# Substitutions in a minibinder against a Leviviricetes coat protein

The target was the coat protein from Leviviricetes.

Target sequence: MALSDNISLNDAAAASQTFNLVSSSGNQRDRFDIASTLAAPRTFIIRHEQIGKGAQRADRHNLLFKKIADDANLVPQTCQVSVVITVPRDVAVAAEVDDLIAFTKNFLANSTYVTQLLRGES

Starting binder sequence: STPLDKRIVKALRKIYKVLAKRADKVLRTVKKLGKRASKGVRVWAEILTKFVNFLGRRLGEPDPDPDLAQENVESLEEYLDNFEKQLKEYIAQ

Here is the predicted structure of the unmutated complex.
Amino acid sequence: MALSDNISLNDAAAASQTFNLVSSSGNQRDRFDIASTLAAPRTFIIRHEQIGKGAQRADRHNLLFKKIADDANLVPQTCQVSVVITVPRDVAVAAEVDDLIAFTKNFLANSTYVTQLLRGES
Amino acid sequence: STPLDKRIVKALRKIYKVLAKRADKVLRTVKKLGKRASKGVRVWAEILTKFVNFLGRRLGEPDPDPDLAQENVESLEEYLDNFEKQLKEYIAQ
């Protein structure tokens, strides 16, 4: 079973936006927000790869959201947010990733933490 | 798959050929803009090229899923509608 061709996600205003599948090649699928404007395309890429050698072999999963937006001087700027998940091949160790994903989700769901993060706090 | 599914896929392949020709025309228009094409226009063109190639491969499979293929064809048509409309306005300014 695979992820749906089209994936709908709420934006920061809780409005549903759909990323339609526009490319599938090897271990990468590219999705595009068809409702975006010509000046401000928004994309969503999911990529998988195998990394490492021998006992250190792992699967790496990349989620990448990207948007172009013009600044006040009409110069295009690129905004992006990515998540990289590395999962060792050992089944018992792979299960440890679940907590790390949960911590990531919970941190990003806290608007105070995100505001502090974007201010450069650590 | 059913005989109805196979008829649907056959019709979608015909629609795809028309959409691919529309895409070629749009991509030629972007090429003529050259350096005047904004970053956004170039991303839309790059994505359009990928989308046409992807859908061609999916529709070329021996027994494509008709619901998925129909969704993809409708998405490509919407993509082209939006790109063509906005590109026309972009050129006119």
């Amino acid at each position: 079973m695979a992820l749906s061709d089209n994936i709908s996600l709420n934006d920061a205003a809780a409005a549903s936006q759909t990323f339609n599948l526009v490319s599938s090649s090897g271990n990468q699928r590219d999705r595009f927000d068809i409702a975006s404007t010509l000046a401000a395309p928004r994309t969503f890429i999911i990529r998988h790869e195998q990394i490492g050698k021998g006992a250190q072999r792992a699967d790496r999963h990349n989620l990448l959201f990207k948007k172009i937006a013009d600044d006040a001087n009409l110069v295009p700027q690129t905004c992006q947010v990515s998540v990289v998940i590395t999962v060792p091949r050992d089944v018992a160790v792979a299960a440890e990733v679940d907590d790390l994903i949960a911590f990531t989700k919970n941190f990003l769901a806290n608007s105070t933490y995100v505001t502090q993060l974007l201010r450069g706090e650590s | 798959s059913t005989p109805l599914d196979k008829r649907i896929v056959k019709a979608l392949r015909k629609i795809y050929k028309v959409l691919a020709k529309r895409a070629d025309k749009v991509l030629r228009t972007v090429k003529k803009l050259g350096k005047r094409a904004s970053k956004g226009v170039r991303v839309w063109a790059e994505i359009l090229t990928k989308f046409v190639n992807f859908l061609g491969r999916r529709l070329g499979e021996p027994d494509p899923d008709p619901d998925l293929a129909q969704e993809n064809v409708e998405s490509l048509e919407e993509y082209l509608d939006n790109f063509e409309k906005q590109l026309k306005e972009y050129i006119a300014q």

All structures and binding outcomes described here were computed, not measured.

## Tryptophan 44 to phenylalanine

The starting design served as the parent, meaning the best design so far. Its Trp44, in helix 2, lay against target Phe32, Thr37, Leu38 and Pro41 and hydrogen-bonded to the Thr37 backbone. Changing it to phenylalanine severely hurt predicted binding, and the mutant could not be placed reliably. The smaller ring lacks a hydrogen-bond donor, which may explain the loss.

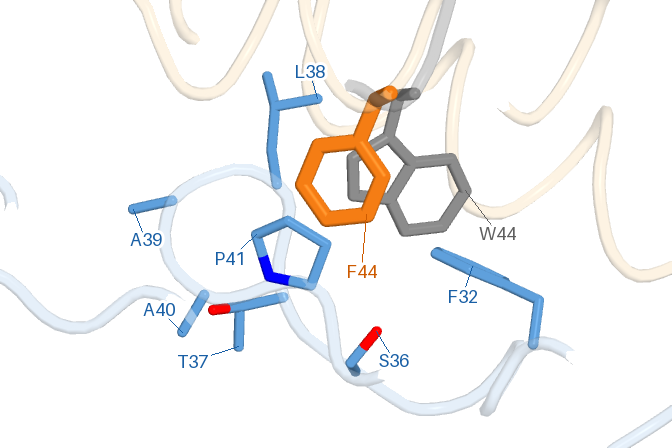
Tryptophan 44 to phenylalanine, overlaid on the parent's pose, with the old side chain gray, the new one orange, and target residues including Phe32, Thr37, Leu38 and Pro41 blue. These views use one predicted model apiece and draw its polar contacts as dashes; the text goes by what most predictions agree on, which may be fewer bonds.

## Phenylalanine 51 to isoleucine

Binder Phe51, also in helix 2, met target strand residue Val22 through side-chain contact and a backbone hydrogen bond. The predicted effect of isoleucine was strongly unfavorable. Both interactions survived, but binder Asn72 lost its bond to target Asp5, suggesting that the ring helped position the wider interface.

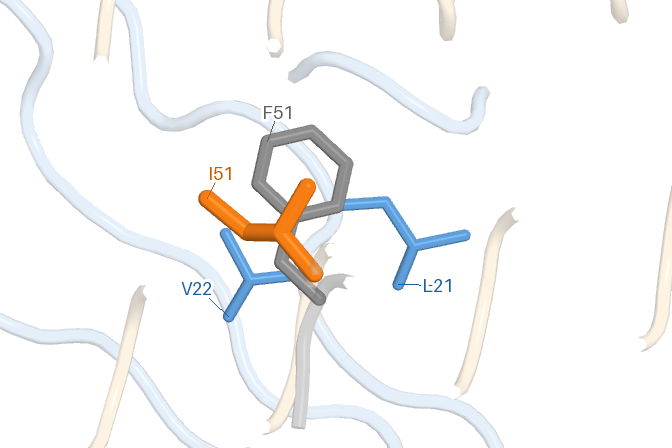
Phenylalanine 51 to isoleucine, beside target Leu21 and Val22.

## Valine 41 to isoleucine and tryptophan 44 to tyrosine

Binder Val41 touched target Leu38, part of the loop contacted by Trp44. This mutant seemed, in the model, to bind far less well. Ile41 still touched Leu38, while Tyr44 bonded to the backbone of target Ser36 instead of Thr37. Tyrosine's differently placed donor may suit the loop poorly, although neither substitution was isolated.

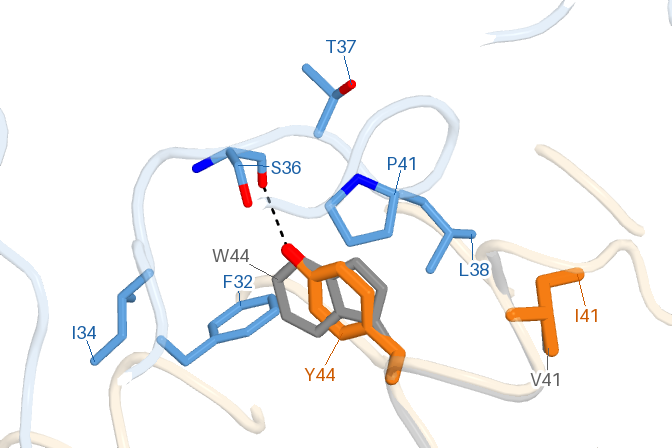
Valine 41 to isoleucine and tryptophan 44 to tyrosine, near target Phe32, Ser36, Thr37 and Leu38.

## Isoleucine 47 to leucine and glutamine 86 to leucine

Binder Ile47 contacted target Val22 and Phe32. Gln86, in helix 3, touched target Thr37 and Leu38 and bonded to the Leu38 backbone. The paired leucines greatly weakened predicted binding. Leu47 lost Val22, and nonpolar Leu86 could not form the hydrogen bond; either loss could have been responsible.

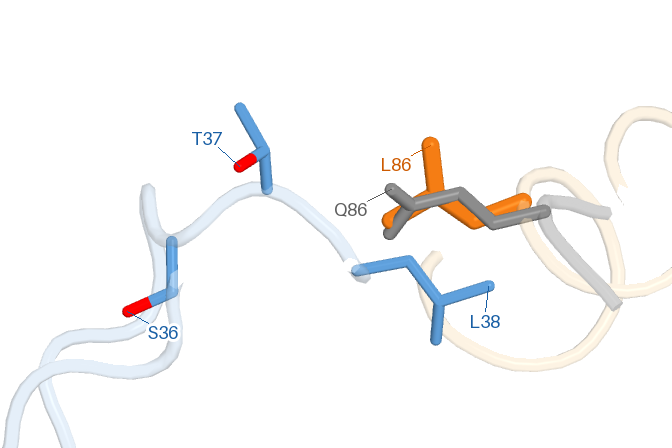
Glutamine 86 to leucine, beside target Ser36, Thr37 and Leu38.

## Phenylalanine 83 to leucine

Binder Phe83, in helix 3, rested against target Leu38. The computed effect of leucine was unfavorable. Leu83 only grazed Leu38, probably because it lacked the reach to cover this hydrophobic side chain.

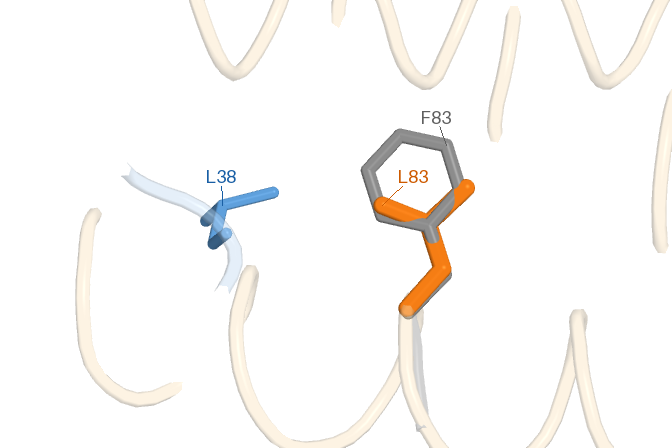
Phenylalanine 83 to leucine, beside target Leu38.

## Phenylalanine 51 to tyrosine and phenylalanine 83 to leucine

These binder rings contacted target Val22 and Leu38, respectively. Replacing both appeared to hurt modelled binding. Tyr51 preserved the Val22 interactions, while Leu83 again made little contact. Since Leu83 alone had also caused a decline, tyrosine may have been tolerated, but it provided no rescue.

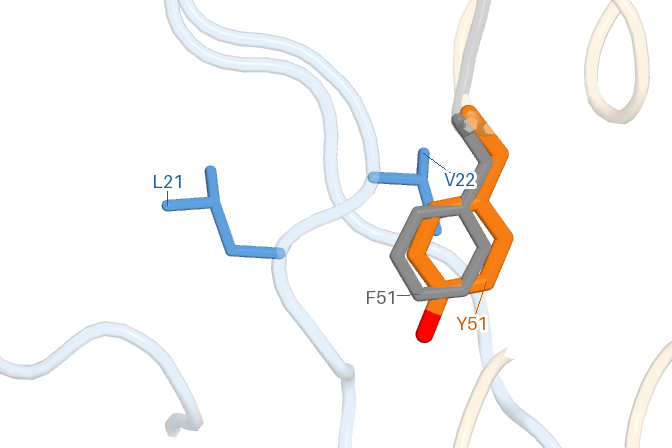
Phenylalanine 51 to tyrosine, beside target Leu21 and Val22.

## Phenylalanine 51 to valine

Valine replaced the binder ring that lay on target Val22. The change sharply reduced predicted binding. The Val22 interactions persisted, although binder Tyr79 lost target Ile34. As with isoleucine, a branched aliphatic side chain seemed a poor substitute for a broad ring.

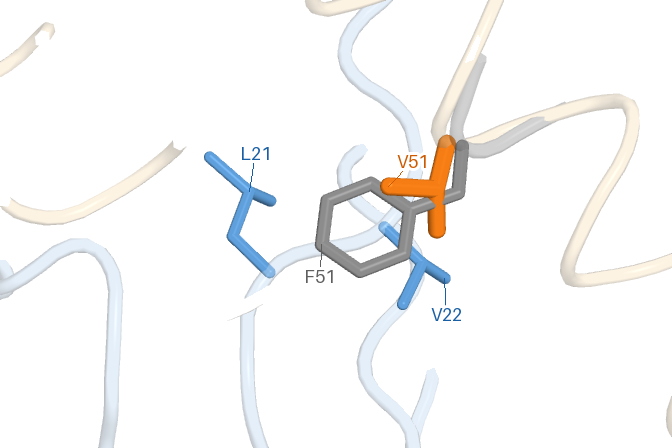
Phenylalanine 51 to valine, beside target Leu21 and Val22.

## Phenylalanine 51 to isoleucine and phenylalanine 54 to isoleucine

One helical turn beyond Phe51, binder Phe54 spanned the target strand from Leu21 to Ser24. The predicted effect of the two isoleucines was highly unfavorable, and no dependable binding arrangement emerged. Ile51 was already damaging alone, so the contribution of Ile54 remained uncertain.

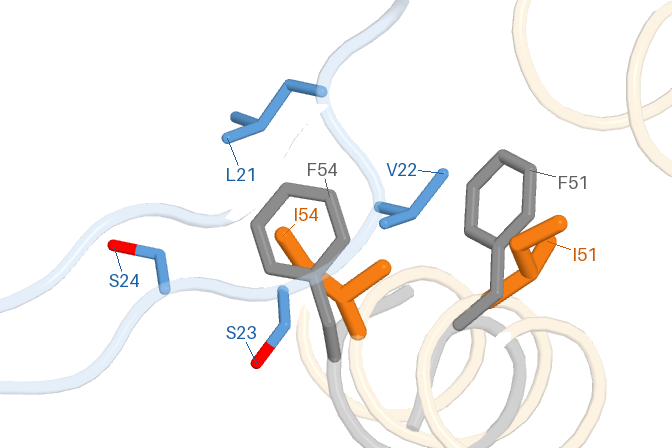
Phenylalanines 51 and 54 to isoleucine, with target Leu21 through Ser24.

## Asparagine 82 to valine and glutamine 86 to leucine

Binder Asn82 and Gln86 hydrogen-bonded to the target backbone at Ile34 and Leu38, respectively. This mutant looked much weaker in the prediction. Both bonds disappeared, Val82 scarcely reached Ile34, and Leu86 touched only Leu38. The loop's exposed backbone probably needed polar partners.

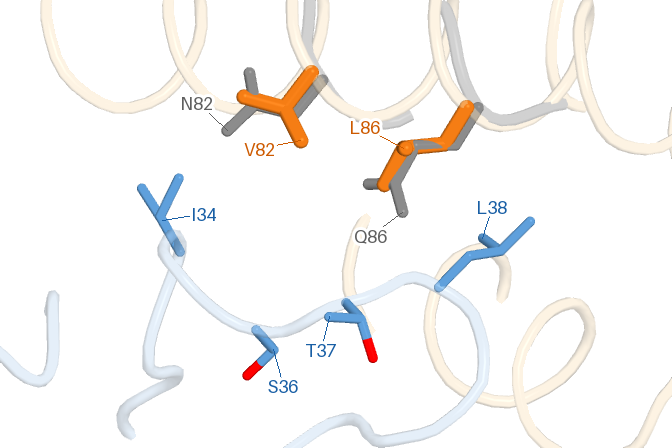
Asparagine 82 to valine and glutamine 86 to leucine, near target Ile34, Thr37 and Leu38.

## Valine 43 to isoleucine and glutamine 86 to threonine

Binder Val43 touched target Pro41 and Ile68, while Gln86 engaged Thr37 and Leu38. The pair substantially hurt predicted binding. Ile43 kept the same neighbors, but Thr86 lost Thr37 and the bond to Leu38. Although polar, threonine may have been too short; its effect was not isolated.

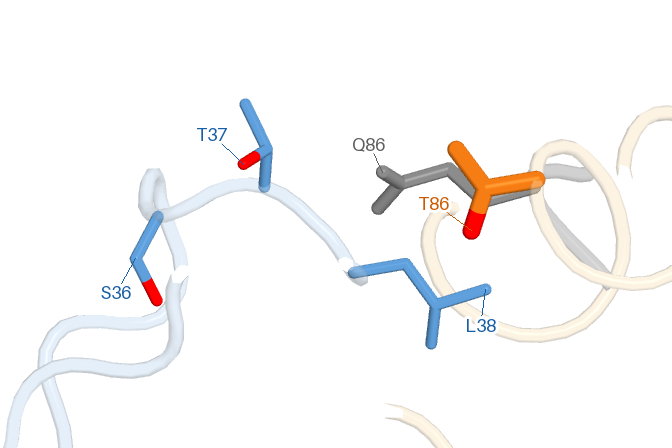
Glutamine 86 to threonine, beside target Ser36, Thr37 and Leu38.

## Glycine 40 to phenylalanine and tryptophan 44 to tyrosine

Binder Gly40 only brushed target Leu38, Ala39 and Pro41, next to the Trp44 site. The computed effect of these substitutions was strongly unfavorable. Phe40 made broad new contacts, reaching target Ile68, Asp70 and Pro76, but Tyr44 lost Pro41 and again bonded to Ser36. The added surface apparently could not offset losing tryptophan, or was itself disruptive.

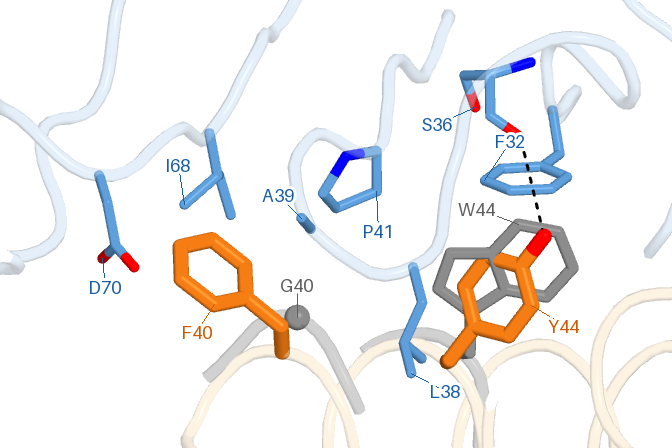
Glycine 40 to phenylalanine and tryptophan 44 to tyrosine, near target Phe32, Ser36, Leu38, Pro41 and Ile68.

## Phenylalanine 54 to tyrosine and glutamate 78 to arginine

Binder Phe54 covered target Leu21 through Ser24, and Glu78 touched target Ile34. The combination seemed neutral for predicted binding, and the parent was retained. Tyr54 preserved the strand contacts, while Arg78 exchanged Ile34 for a hydrogen bond to target Asn20. Either ring seemed acceptable at position 54, though opposing effects could have cancelled.

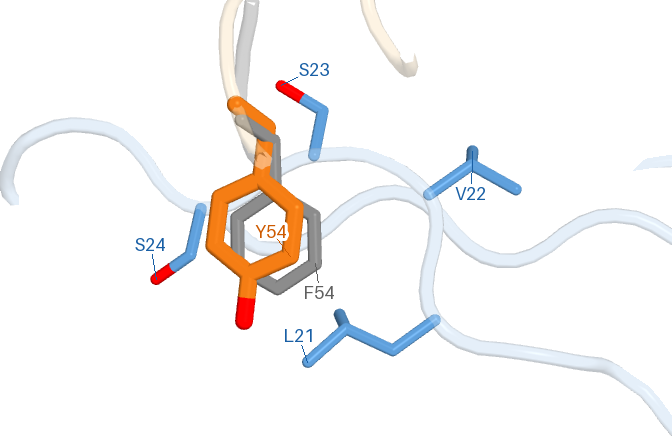
Phenylalanine 54 to tyrosine, beside target Leu21 through Ser24.

## Phenylalanine 51 to leucine and glutamate 71 to glutamine

Binder Phe51 contacted target Val22, while Glu71 bonded to target Asn6 and lay near the like-charged Asp5. These changes greatly impaired predicted binding. Leu51 retained Val22, and Gln71 removed the charge conflict but lost the Asn6 bond. The result fitted an aromatic preference at position 51 without establishing it.

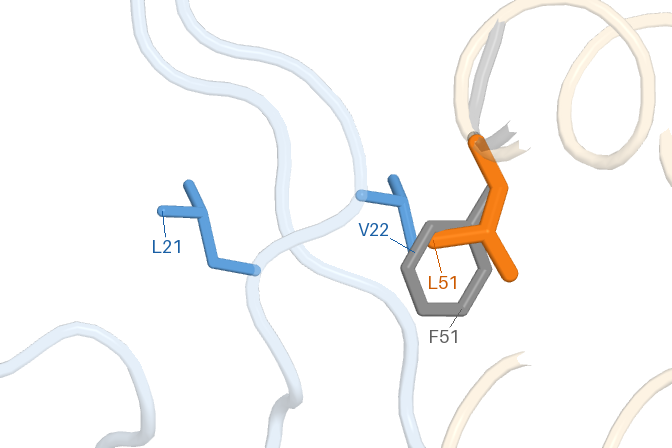
Phenylalanine 51 to leucine, beside target Leu21 and Val22.

## Lysine 39 to arginine and arginine 58 to leucine

Binder Lys39 touched target Ile68 and Pro76. Arg58 formed a salt bridge with target Asp5, though close to the positive Arg29. The predicted effect of the pair was very unfavorable. Arg39 added a hydrogen bond to target Thr78, whereas Leu58 made no lasting contact. Losing the salt bridge was a plausible cause.

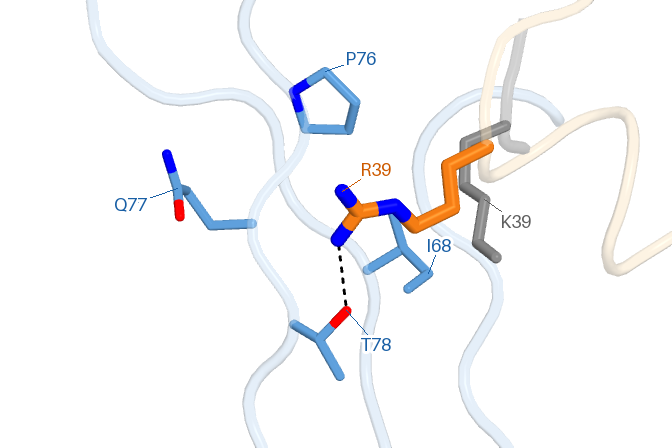
Lysine 39 to arginine, near target Ile68, Pro76 and Thr78.

## Isoleucine 47 to threonine

Binder Ile47, in helix 2, lay against target Val22 and Phe32. Threonine appeared to help modelled binding, and this mutant became the parent. Thr47 touched the same residues, so the contacts did not explain the gain. Its smaller, still beta-branched side chain may simply have fitted better.

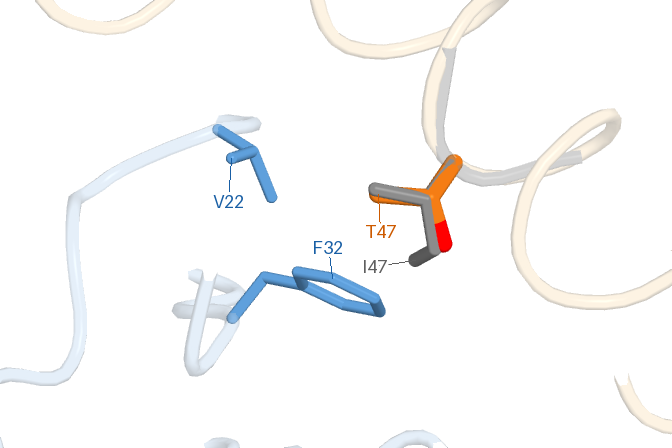
Isoleucine 47 to threonine, beside target Val22 and Phe32.

## Lysine 39 to alanine and leucine 68 to lysine

In the new parent, binder Lys39 touched target Ile68 and Pro76 and bonded to Thr78; binder Leu68 only skimmed target Asp5. The pair improved predicted binding, and both substitutions were carried forward. Ala39 retained only Pro76 but gained a backbone hydrogen bond to target Asp70, perhaps by allowing a closer approach. Lys68 remained marginal, though its charge may have complemented Asp5. Neither could be credited alone.

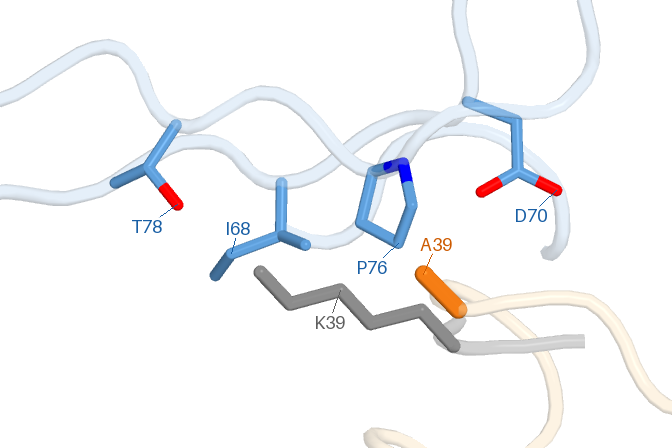
Lysine 39 to alanine, near target Ile68, Asp70, Pro76 and Thr78.

## Phenylalanine 54 to leucine

Binder Phe54 still extended along target Leu21 through Ser24. The computed effect of leucine was unfavorable, and the parent was kept. Leu54 reached Leu21 and Val22 but neither serine, suggesting that an aromatic ring was needed to cover the strand.

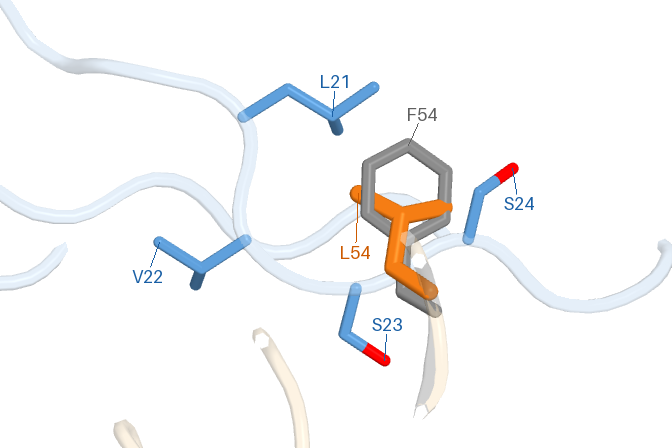
Phenylalanine 54 to leucine, beside target Leu21 through Ser24.

## The final design and the target's preferences

The best design combined isoleucine 47 to threonine, lysine 39 to alanine and leucine 68 to lysine. It was predicted to bind better than the starting design, with a confidently modelled interface.

Final binder sequence: STPLDKRIVKALRKIYKVLAKRADKVLRTVKKLGKRASAGVRVWAETLTKFVNFLGRRLGEPDPDPDKAQENVESLEEYLDNFEKQLKEYIAQ

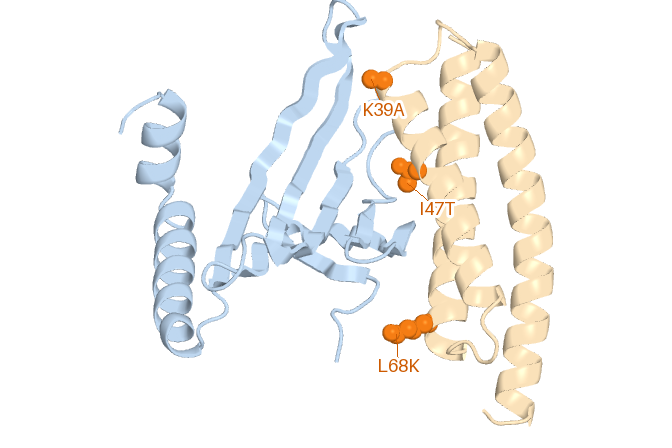
The final complex, with the target pale blue, the binder pale orange and the substituted side chains as orange spheres.

The predictions favored aromatic binder residues at the core of the interface: Trp44 against target Phe32 and the Thr37 loop, Phe51 on Val22, phenylalanine or possibly tyrosine at 54 along Leu21 through Ser24, and Phe83 on Leu38. Smaller residues were favored at 47, where threonine sufficed, and tentatively at 39, where alanine was accompanied by Lys68.

Mutants with paired substitutions further suggested keeping binder Asn82 and Gln86 as partners for the target's loop backbone, and Arg58 opposite target Asp5. The predictions argued against shrinking Trp44, replacing the other core rings with aliphatic side chains, or giving up those polar interactions for hydrophobic contact.